# A nanobody against an Enterobacterales response regulator

The target is a response regulator from Enterobacterales, possibly a single domain of it.

Target sequence: MNKALVGKKILIIDDEVVFRTMLTEYFSHEKACVYATDNGSQALLLLEEGLRPDLILCDIRMPVMNGPTFLCHLEQRHWSFPCYCYFMY

Starting nanobody, numbered sequentially along the chain: QVQLVESGGGLVQAGDSLRLSCAASGRTDSTSPDGWFRQALGKEREFVAVINWDGDFRYYTDSVKGRFTISRDNAKNTVYLQMNSLKPEDTAVYYCARGYLTISSGNKVTLDEAYWGQGTQVTVSS

Predicted complex (target, then binder):
């Protein structure tokens, strides 16, 4: 168990169910608090509703709002959540 | 294993308030979100509200915003749903659940690998 993850809020943004489920199961077994969305627009909604993640994991390629566009919205709102974008090829 | 037990349901008139409780027991580490779902007769179970473990994030379906409040008391391992200004369309069996939260396009909310309570009936007459 990775004790650094216990109680951390992880937001996962990935339109692919298989990857989203895999990441959710991994972080949940590490006792993180996991929130998942299937696009960046839905993730922004969660942040506007008050979700304050410790880490955002974001797929670069997403149909509604891609990762770079999502990051642009974070900057415009002066949100400084740590965000790591990834590319699954 | 986690066991969830709902209480506080009943028969009320439109405009009344009710408070539902969901008591959790068991040996699981409780960092998962808790939620309320409801199922009216002949309909699919639908999302009502969710709260994260430390209580600083709450999310509601549109039809209950401003009327329902979800809260938690971690010392009692209990989650509450305060339902104000009840309407006949709120009539349903209310279930509490704990699981992995996914929020999808169209405000579809699911709890994956969820533990569910047995439900408590809320009936709101005109």
């Amino acid at each position: 168990m990775n004790k650094a993850l216990v109680g951390k809020k992880i937001l996962i943004i990935d339109d692919e169910v298989v990857f989203r489920t895999m990441l959710t199961e991994y972080f949940s077994h590490e006792k993180a608090c996991v929130y998942a969305t299937d696009n960046g627009s839905q993730a922004l909604l969660l942040l506007e509703e008050g979700l304050r993640p410790d880490l955002i994991l974001c797929d670069i390629r997403m149909p509604v709002m891609n990762g770079p566009t999502f990051l642009c919205h974070l900057e415009q709102r002066h949100w400084s959540f740590p965000c790591y974008c990834y590319f699954m090829y | 294993q986690v066991q969830l037990v709902e209480s506080g349901g009943g028969l009320v008139q439109a405009g009344d308030s009710l408070r539902l409780s969901c008591a959790a027991s068991g040996r699981t580490d409780s960092t998962s979100p808790d939620g309320w779902f409801r199922q009216a007769l002949g309909k699919e179970r639908e999302f009502v509200a969710v709260i994260n473990w430390d209580g600083d994030f709450r999310y509601y379906t549109d039809s209950v915003k401003g009327r329902f409040t979800i809260s938690r008391d971690n010392a009692k391992n209990t989650v509450y749903l305060q339902m104000n200004s009840l309407k006949p369309e709120d009539t349903a069996v209310y279930y509490c659940a704990r699981g992995y939260l996914t929020i999808s396009s169209g405000n579809k909310v699911t709890l994956d690998e969820a533990y569910w309570g047995q439900g408590t009936q809320v009936t709101v007459s005109s």

Nothing here is measured experimentally; the structures and the effects on binding are all computational predictions.

## The CDR2 and CDR3 contacts

The predicted change in binding for P33A+F57Q+Y59I is a large decrease. In the starting nanobody, P33 of CDR1 only grazes target C33 and Y35, while in CDR2 F57 lies against target E49, G50 and L51, and Y59 against E49. The variant cannot be placed reliably on the target. Losing two aromatic rings from one patch is a plausible cause, but the substitutions cannot be separated. The starting sequence remains the working design.

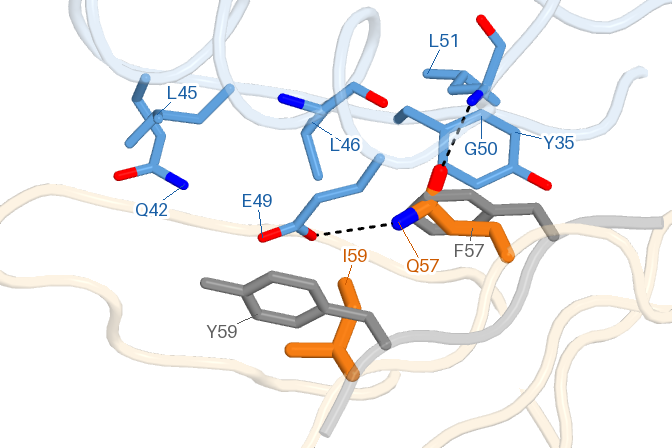
F57Q and Y59I near target E49, G50 and L51, with old side chains in gray, new ones in orange and target residues in blue. The close-ups each come from a single predicted structure, whose polar contacts are dashed; the description keeps to bonds found in a majority of the models.

With Y100K+L101F, interaction with the target is predicted to be disfavoured. In the working design's CDR3, Y100 rests on target helix residues T24 and S28, while L101 packs against target Y35 and makes a main-chain hydrogen bond with A36. The variant has no dependable pose from which to read new contacts, and it is dropped.

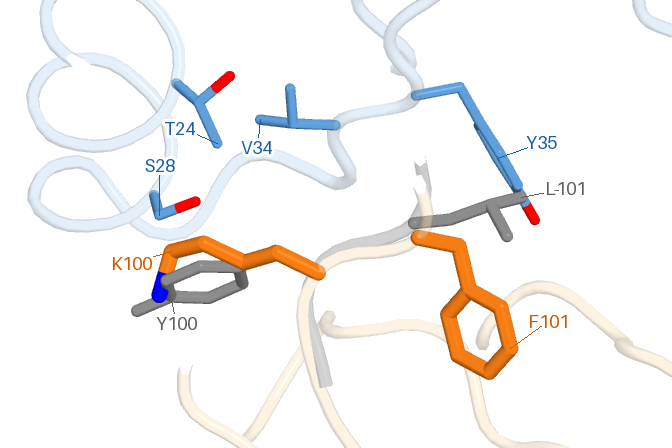
Y100K and L101F beside target T24, S28, V34 and Y35.

If Y59F+L101N+S105G is applied to the binder, binding is expected to go down sharply. Position 59, beside target E49, loses its hydroxyl, and the leucine against target Y35 becomes polar. CDR3's S105, which hydrogen-bonds to target D38 and N39, gives way to a flexible glycine. With no trustworthy pose we cannot say which matters most, and none is kept.

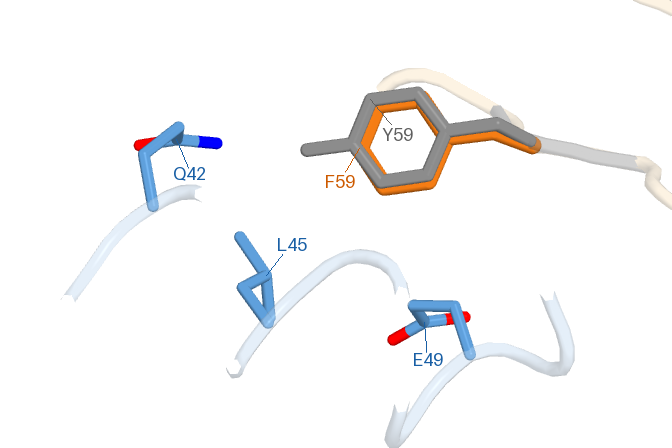
Y59F near target Q42, L45 and E49, with the variant laid onto the earlier design's pose.

We estimate that N52Y+Y59V+Y100W leaves predicted binding about the same. In CDR2, Y52 gives up the asparagine's hydrogen bond to target Y35 but packs against both C33 and Y35. V59 loses target E49, while W100 covers target E25 as well as T24 and S28. New contacts elsewhere, including a hydrogen bond from binder T102 to target R20, may offset binder L101 letting go of Y35 and A36. The working design stays.

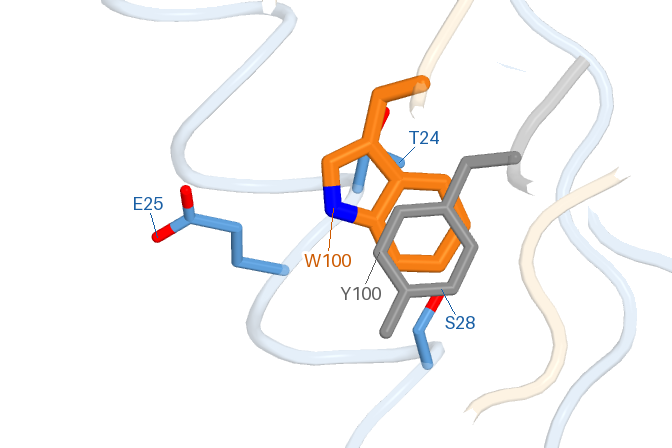
Y100W against target T24, E25 and S28.

## Around target K9, C33 and Y35

For T31N, the computed change in binding is essentially none. The CDR1 threonine hydrogen-bonds to the backbone of target K31, whereas the asparagine merely brushes target G7 and C33. The bond from binder S105 to target N39 also goes, suggesting that neither bond contributes much here. The substitution is not adopted.

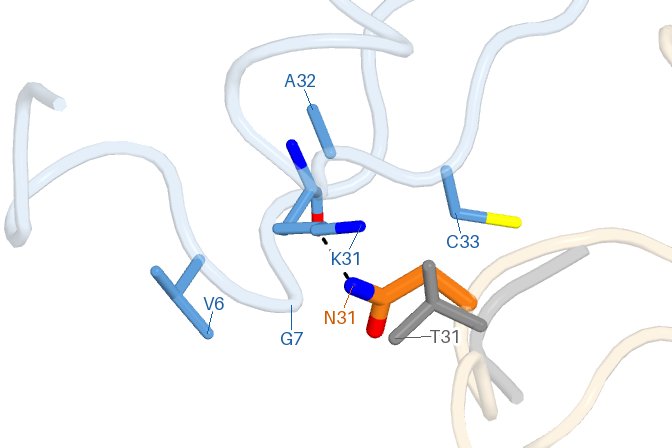
T31N near target G7, K31 and C33.

In the P33Y+D56N+Y100Q variant, the modelled interaction is strongly disfavoured. A bulky ring replaces the proline near target C33 and Y35, CDR2 loses the charge with which D56 pairs with target K9, and CDR3 loses the ring on target T24 and S28. Any of these could hurt, but no convincing pose emerges to distinguish them. The variant is discarded.

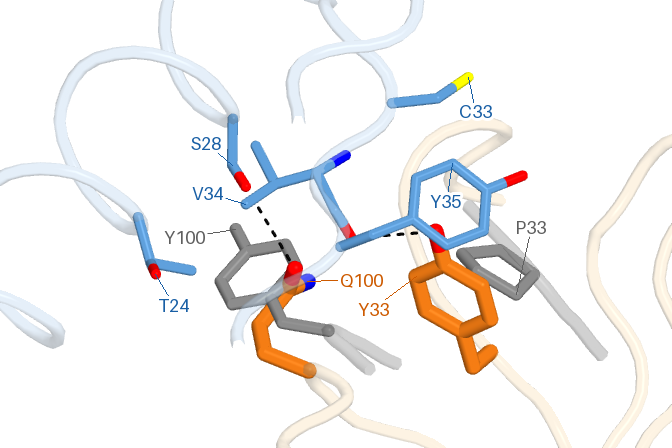
Y100Q and P33Y with target T24, S28, C33 and Y35.

If L101F is applied alone, predicted binding stays about flat. The phenylalanine keeps the main-chain bond to target A36 but loses the leucine's packing on Y35. Elsewhere, binder W53 gains target G7 and C33, binder F57 gains target Y35, and the salt bridge from binder D54 to target K9 disappears. Gains and losses appear to cancel, and the working design keeps its leucine.

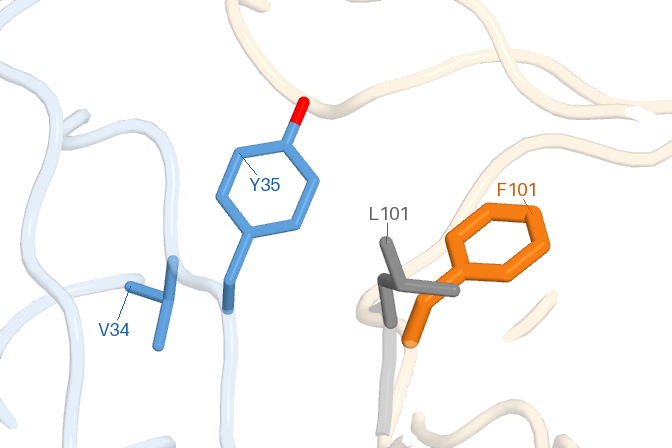
L101F beside target V34 and Y35.

Our calculations suggest that D54A+L101F diminishes binding, and the pair is not kept. Since L101F alone is neutral, suspicion falls on D54A in CDR2, which removes a carboxylate facing target K9. That salt bridge is already absent with L101F alone, however, so what matters may be negative charge in the neighbourhood. The variant's pose is too uncertain to check this.

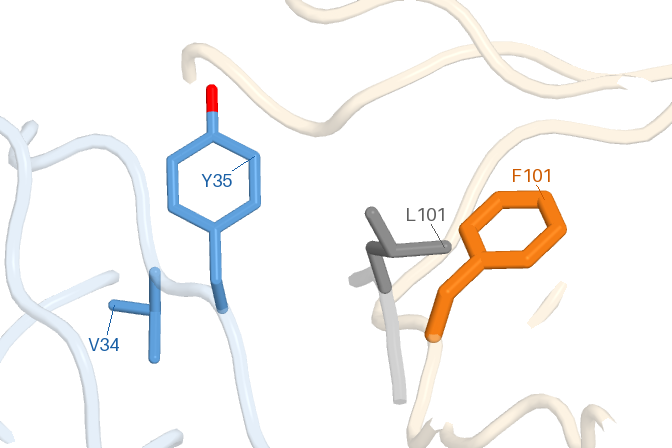
The L101F substitution with target V34 and Y35.

The predicted effect of D54E on binding is negligible. The longer glutamate only skims target K9, where aspartate forms a salt bridge. Binder T31 gains packing on target C33, while several other contacts fall away, including that of binder Y100 with target T24. This fits the idea that charge at position 54 matters more than exact pairing. D54 stays.

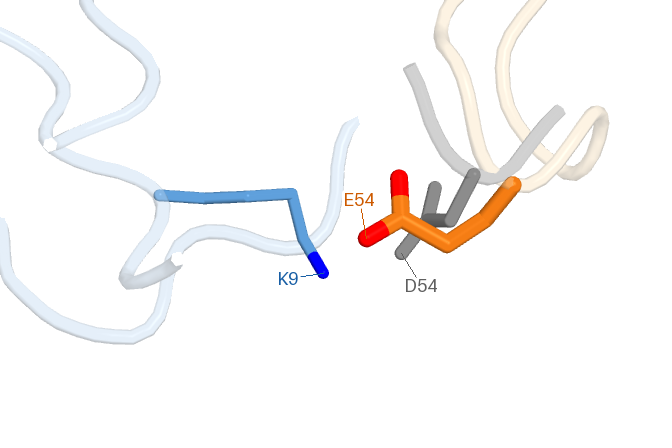
D54E next to target K9.

With T31N+P33H+N52D, interaction with the target is predicted to be favoured. N31 trades the threonine's bond to the target K31 backbone for bonds to the backbone of S28 and A32, and packs against K31, A32 and C33. H33 settles on target Y35, which the proline hardly reaches. D52 preserves the asparagine's hydrogen bond and packing with Y35 and adds a salt bridge to target K9, as suits an acid of nearly the same shape.

T31N alone is neutral and makes neither of these backbone bonds, so its neighbours probably help position it. All three substitutions enter the working design and share the credit.

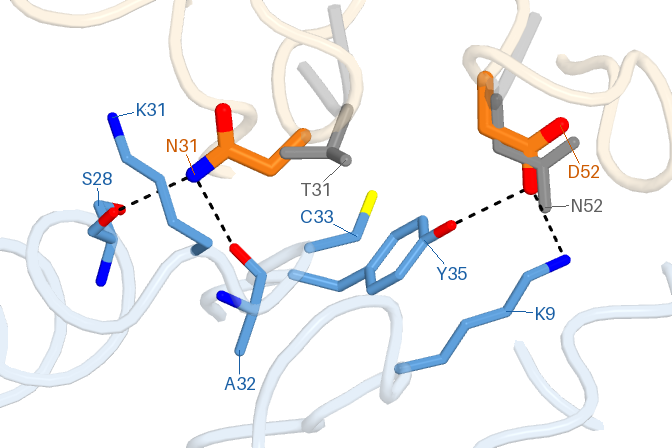
T31N and N52D with target K9, S28, K31, A32, C33 and Y35.

## CDR3 along the target strand

If Y100L+I103L is applied to this new working design, binding is expected to go up. Y100, which here touches target S28, becomes a leucine that touches T24 instead. L103 retains the main-chain bond to target A36 and spreads across helix residues Q42, L45 and L46, where the isoleucine reaches only L46. Leucine branches farther from the backbone, which may fit this surface better, though neither substitution is tested alone. Binder H33 also gains target C33, and both leucines are carried forward.

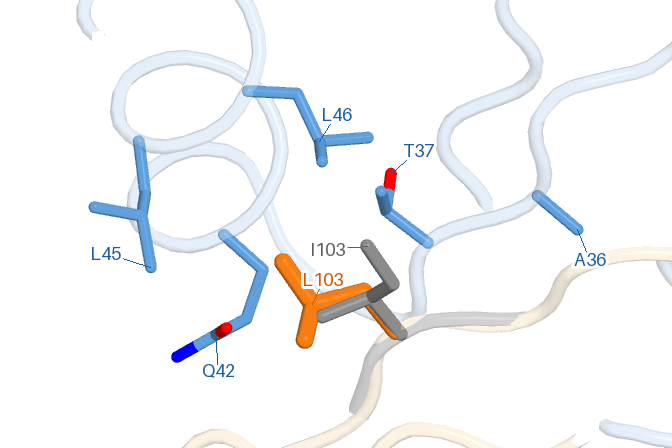
I103L with target A36, Q42, L45 and L46.

We estimate that L101F, in this background, boosts predicted binding. The ring keeps both the packing on target Y35 and the main-chain bond to A36, and extends to target L46. Binder W53 gains target G7, and binder N31 shifts some packing from target A32 to S28. The same substitution is neutral in the starting sequence, so the intervening changes presumably let the larger ring bridge strand and helix. F101 joins the working design.

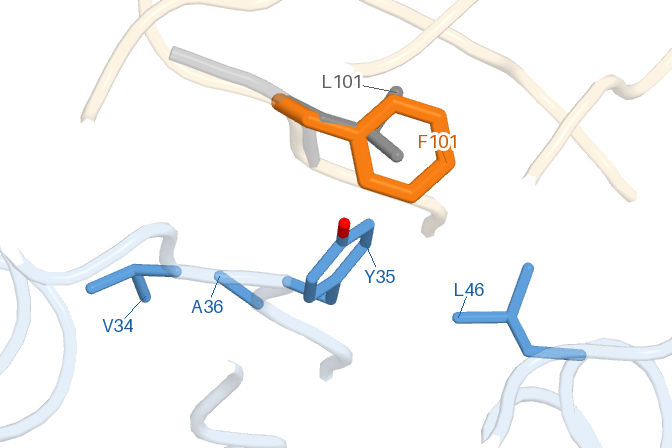
L101F with target V34, Y35, A36 and L46.

## The side chains facing target Y35, L46 and E49

The computed change in binding for D52A+F57L is a large decrease. A52 still touches target Y35 but can neither hydrogen-bond to it nor pair with K9. L57 holds on to target Y35 and E49 but loses the phenylalanine's reach to L46, G50 and L51. Some CDR1 contacts slip too. Both the polar and the packing losses could contribute, and the working design is unchanged.

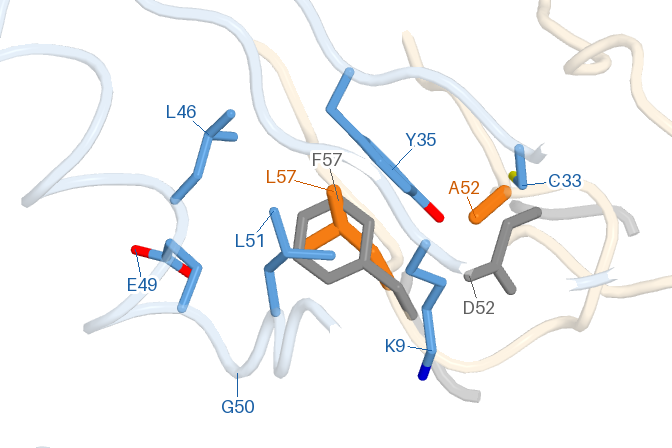
F57L and D52A with target K9, Y35, L46, E49, G50 and L51.

Under Y59G+F101I+T102R, the modelled interaction is heavily disfavoured. G59 has no side chain to lay on target E49, and I101 keeps target Y35 and A36 but falls short of L46. In CDR3, R102 packs against A36 as the threonine does, yet brings a positive charge close to target R20. Thinner packing and repulsion are both likely costs, and the variant is set aside.

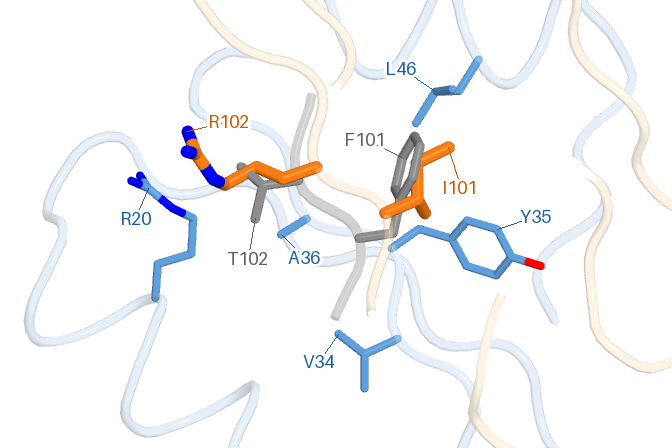
F101I and T102R with target R20, Y35, A36 and L46.

If W53R+Y59R+F101N is applied, predicted binding goes down steeply. In CDR2, R53 loses the tryptophan's hold on target G7 and C33. N101 moves to target T24 and V34, abandoning Y35 and L46, and the main-chain bond with A36 passes to binder T102. R59 does form a salt bridge with target E49 and touches L46, but this apparently cannot make up for the lost aromatic packing and rearranged CDR3. None is kept.

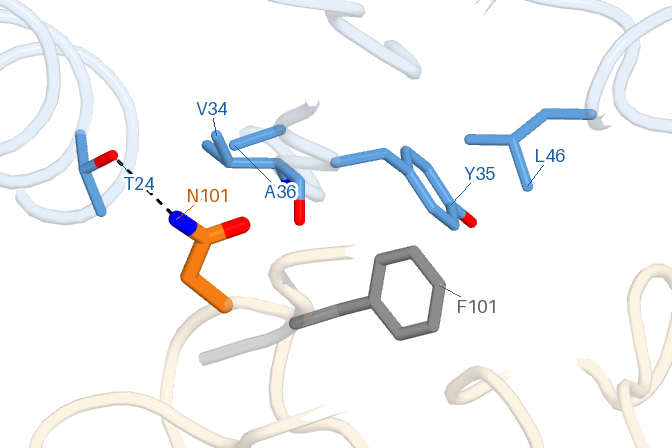
F101N with target T24, V34, Y35, A36 and L46.

Our calculations indicate that Y59Q diminishes binding. The tyrosine lies against target E49, whereas the glutamine makes only glancing contact with L46 and E49. Neighbouring binder F57 also loses target E49 and G50, and binder H33 loses target C33. The ring may therefore support F57 in this design, although the neutral variant containing Y59V shows that its loss can be tolerated in another setting. Y59 stays.

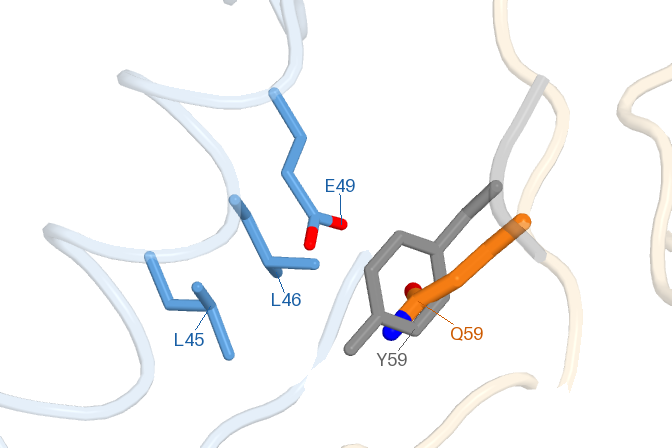
Y59Q near target L45, L46 and E49.

For F101W+S104Y+N107H, all in CDR3, the predicted change in binding is a large decrease. W101 still packs against target Y35 but loses L46 and the main-chain bond to A36, perhaps because the indole is too large. Y104, like the serine, scarcely engages the target, and H107 loses the asparagine's hydrogen bond to target Q42. Binder L103 also comes away from target L45. The blame cannot be assigned to one substitution, and the variant is dropped.

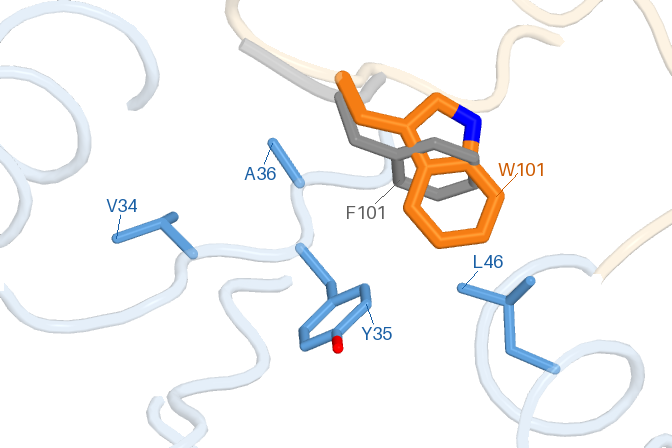
F101W with target V34, Y35, A36 and L46.

## The interface as a whole

The best design overall carries T31N+P33H+N52D+Y100L+L101F+I103L. It is predicted to bind far better than the starting nanobody, and its interface is modelled with confidence.

Final sequence: QVQLVESGGGLVQAGDSLRLSCAASGRTDSNSHDGWFRQALGKEREFVAVIDWDGDFRYYTDSVKGRFTISRDNAKNTVYLQMNSLKPEDTAVYYCARGLFTLSSGNKVTLDEAYWGQGTQVTVSS

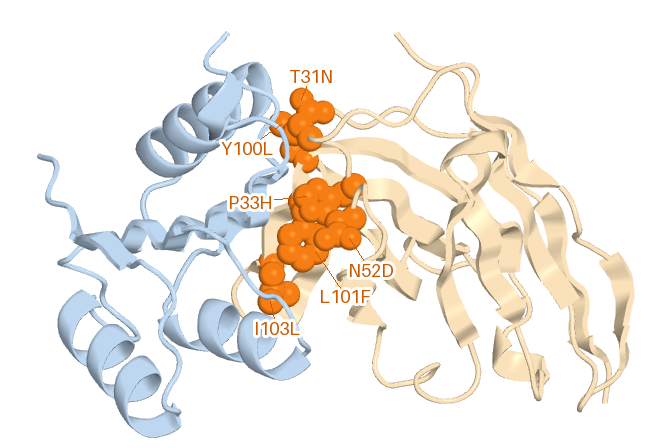
The whole final complex, with the target in pale blue, the binder in pale orange and the side chains that differ from the start as orange spheres.

The predictions favour a binder that pairs its CDR3 backbone with target A36, through positions 101 and 103, and covers the hydrophobic surface around target Y35 and L46. Phenylalanine suits 101 once the other substitutions are present, alongside leucines at 100 and 103 that touch the flanking target helices. Aromatic W53, F57 and Y59 extend the packing from CDR2.

Around this core, the favoured side chains are polar. Binder D52, D54 and D56 gather at target K9, with D52 also hydrogen-bonding to target Y35. Binder N31 bonds to target S28, binder H33 lies on target C33 and Y35, and binder S105 and N107 supply hydrogen bonds to target D38, N39 and Q42.

The predictions disfavour variants that neutralize the CDR2 acids, shrink binder F57, put glutamine at 59, or place an arginine at 102 near target R20. The same holds for those with asparagine, isoleucine or tryptophan at 101. Most of these warnings come from combined substitutions, so they apply less firmly to any one residue, and a substitution predicted to be neutral on its own is worth revisiting once its neighbours change.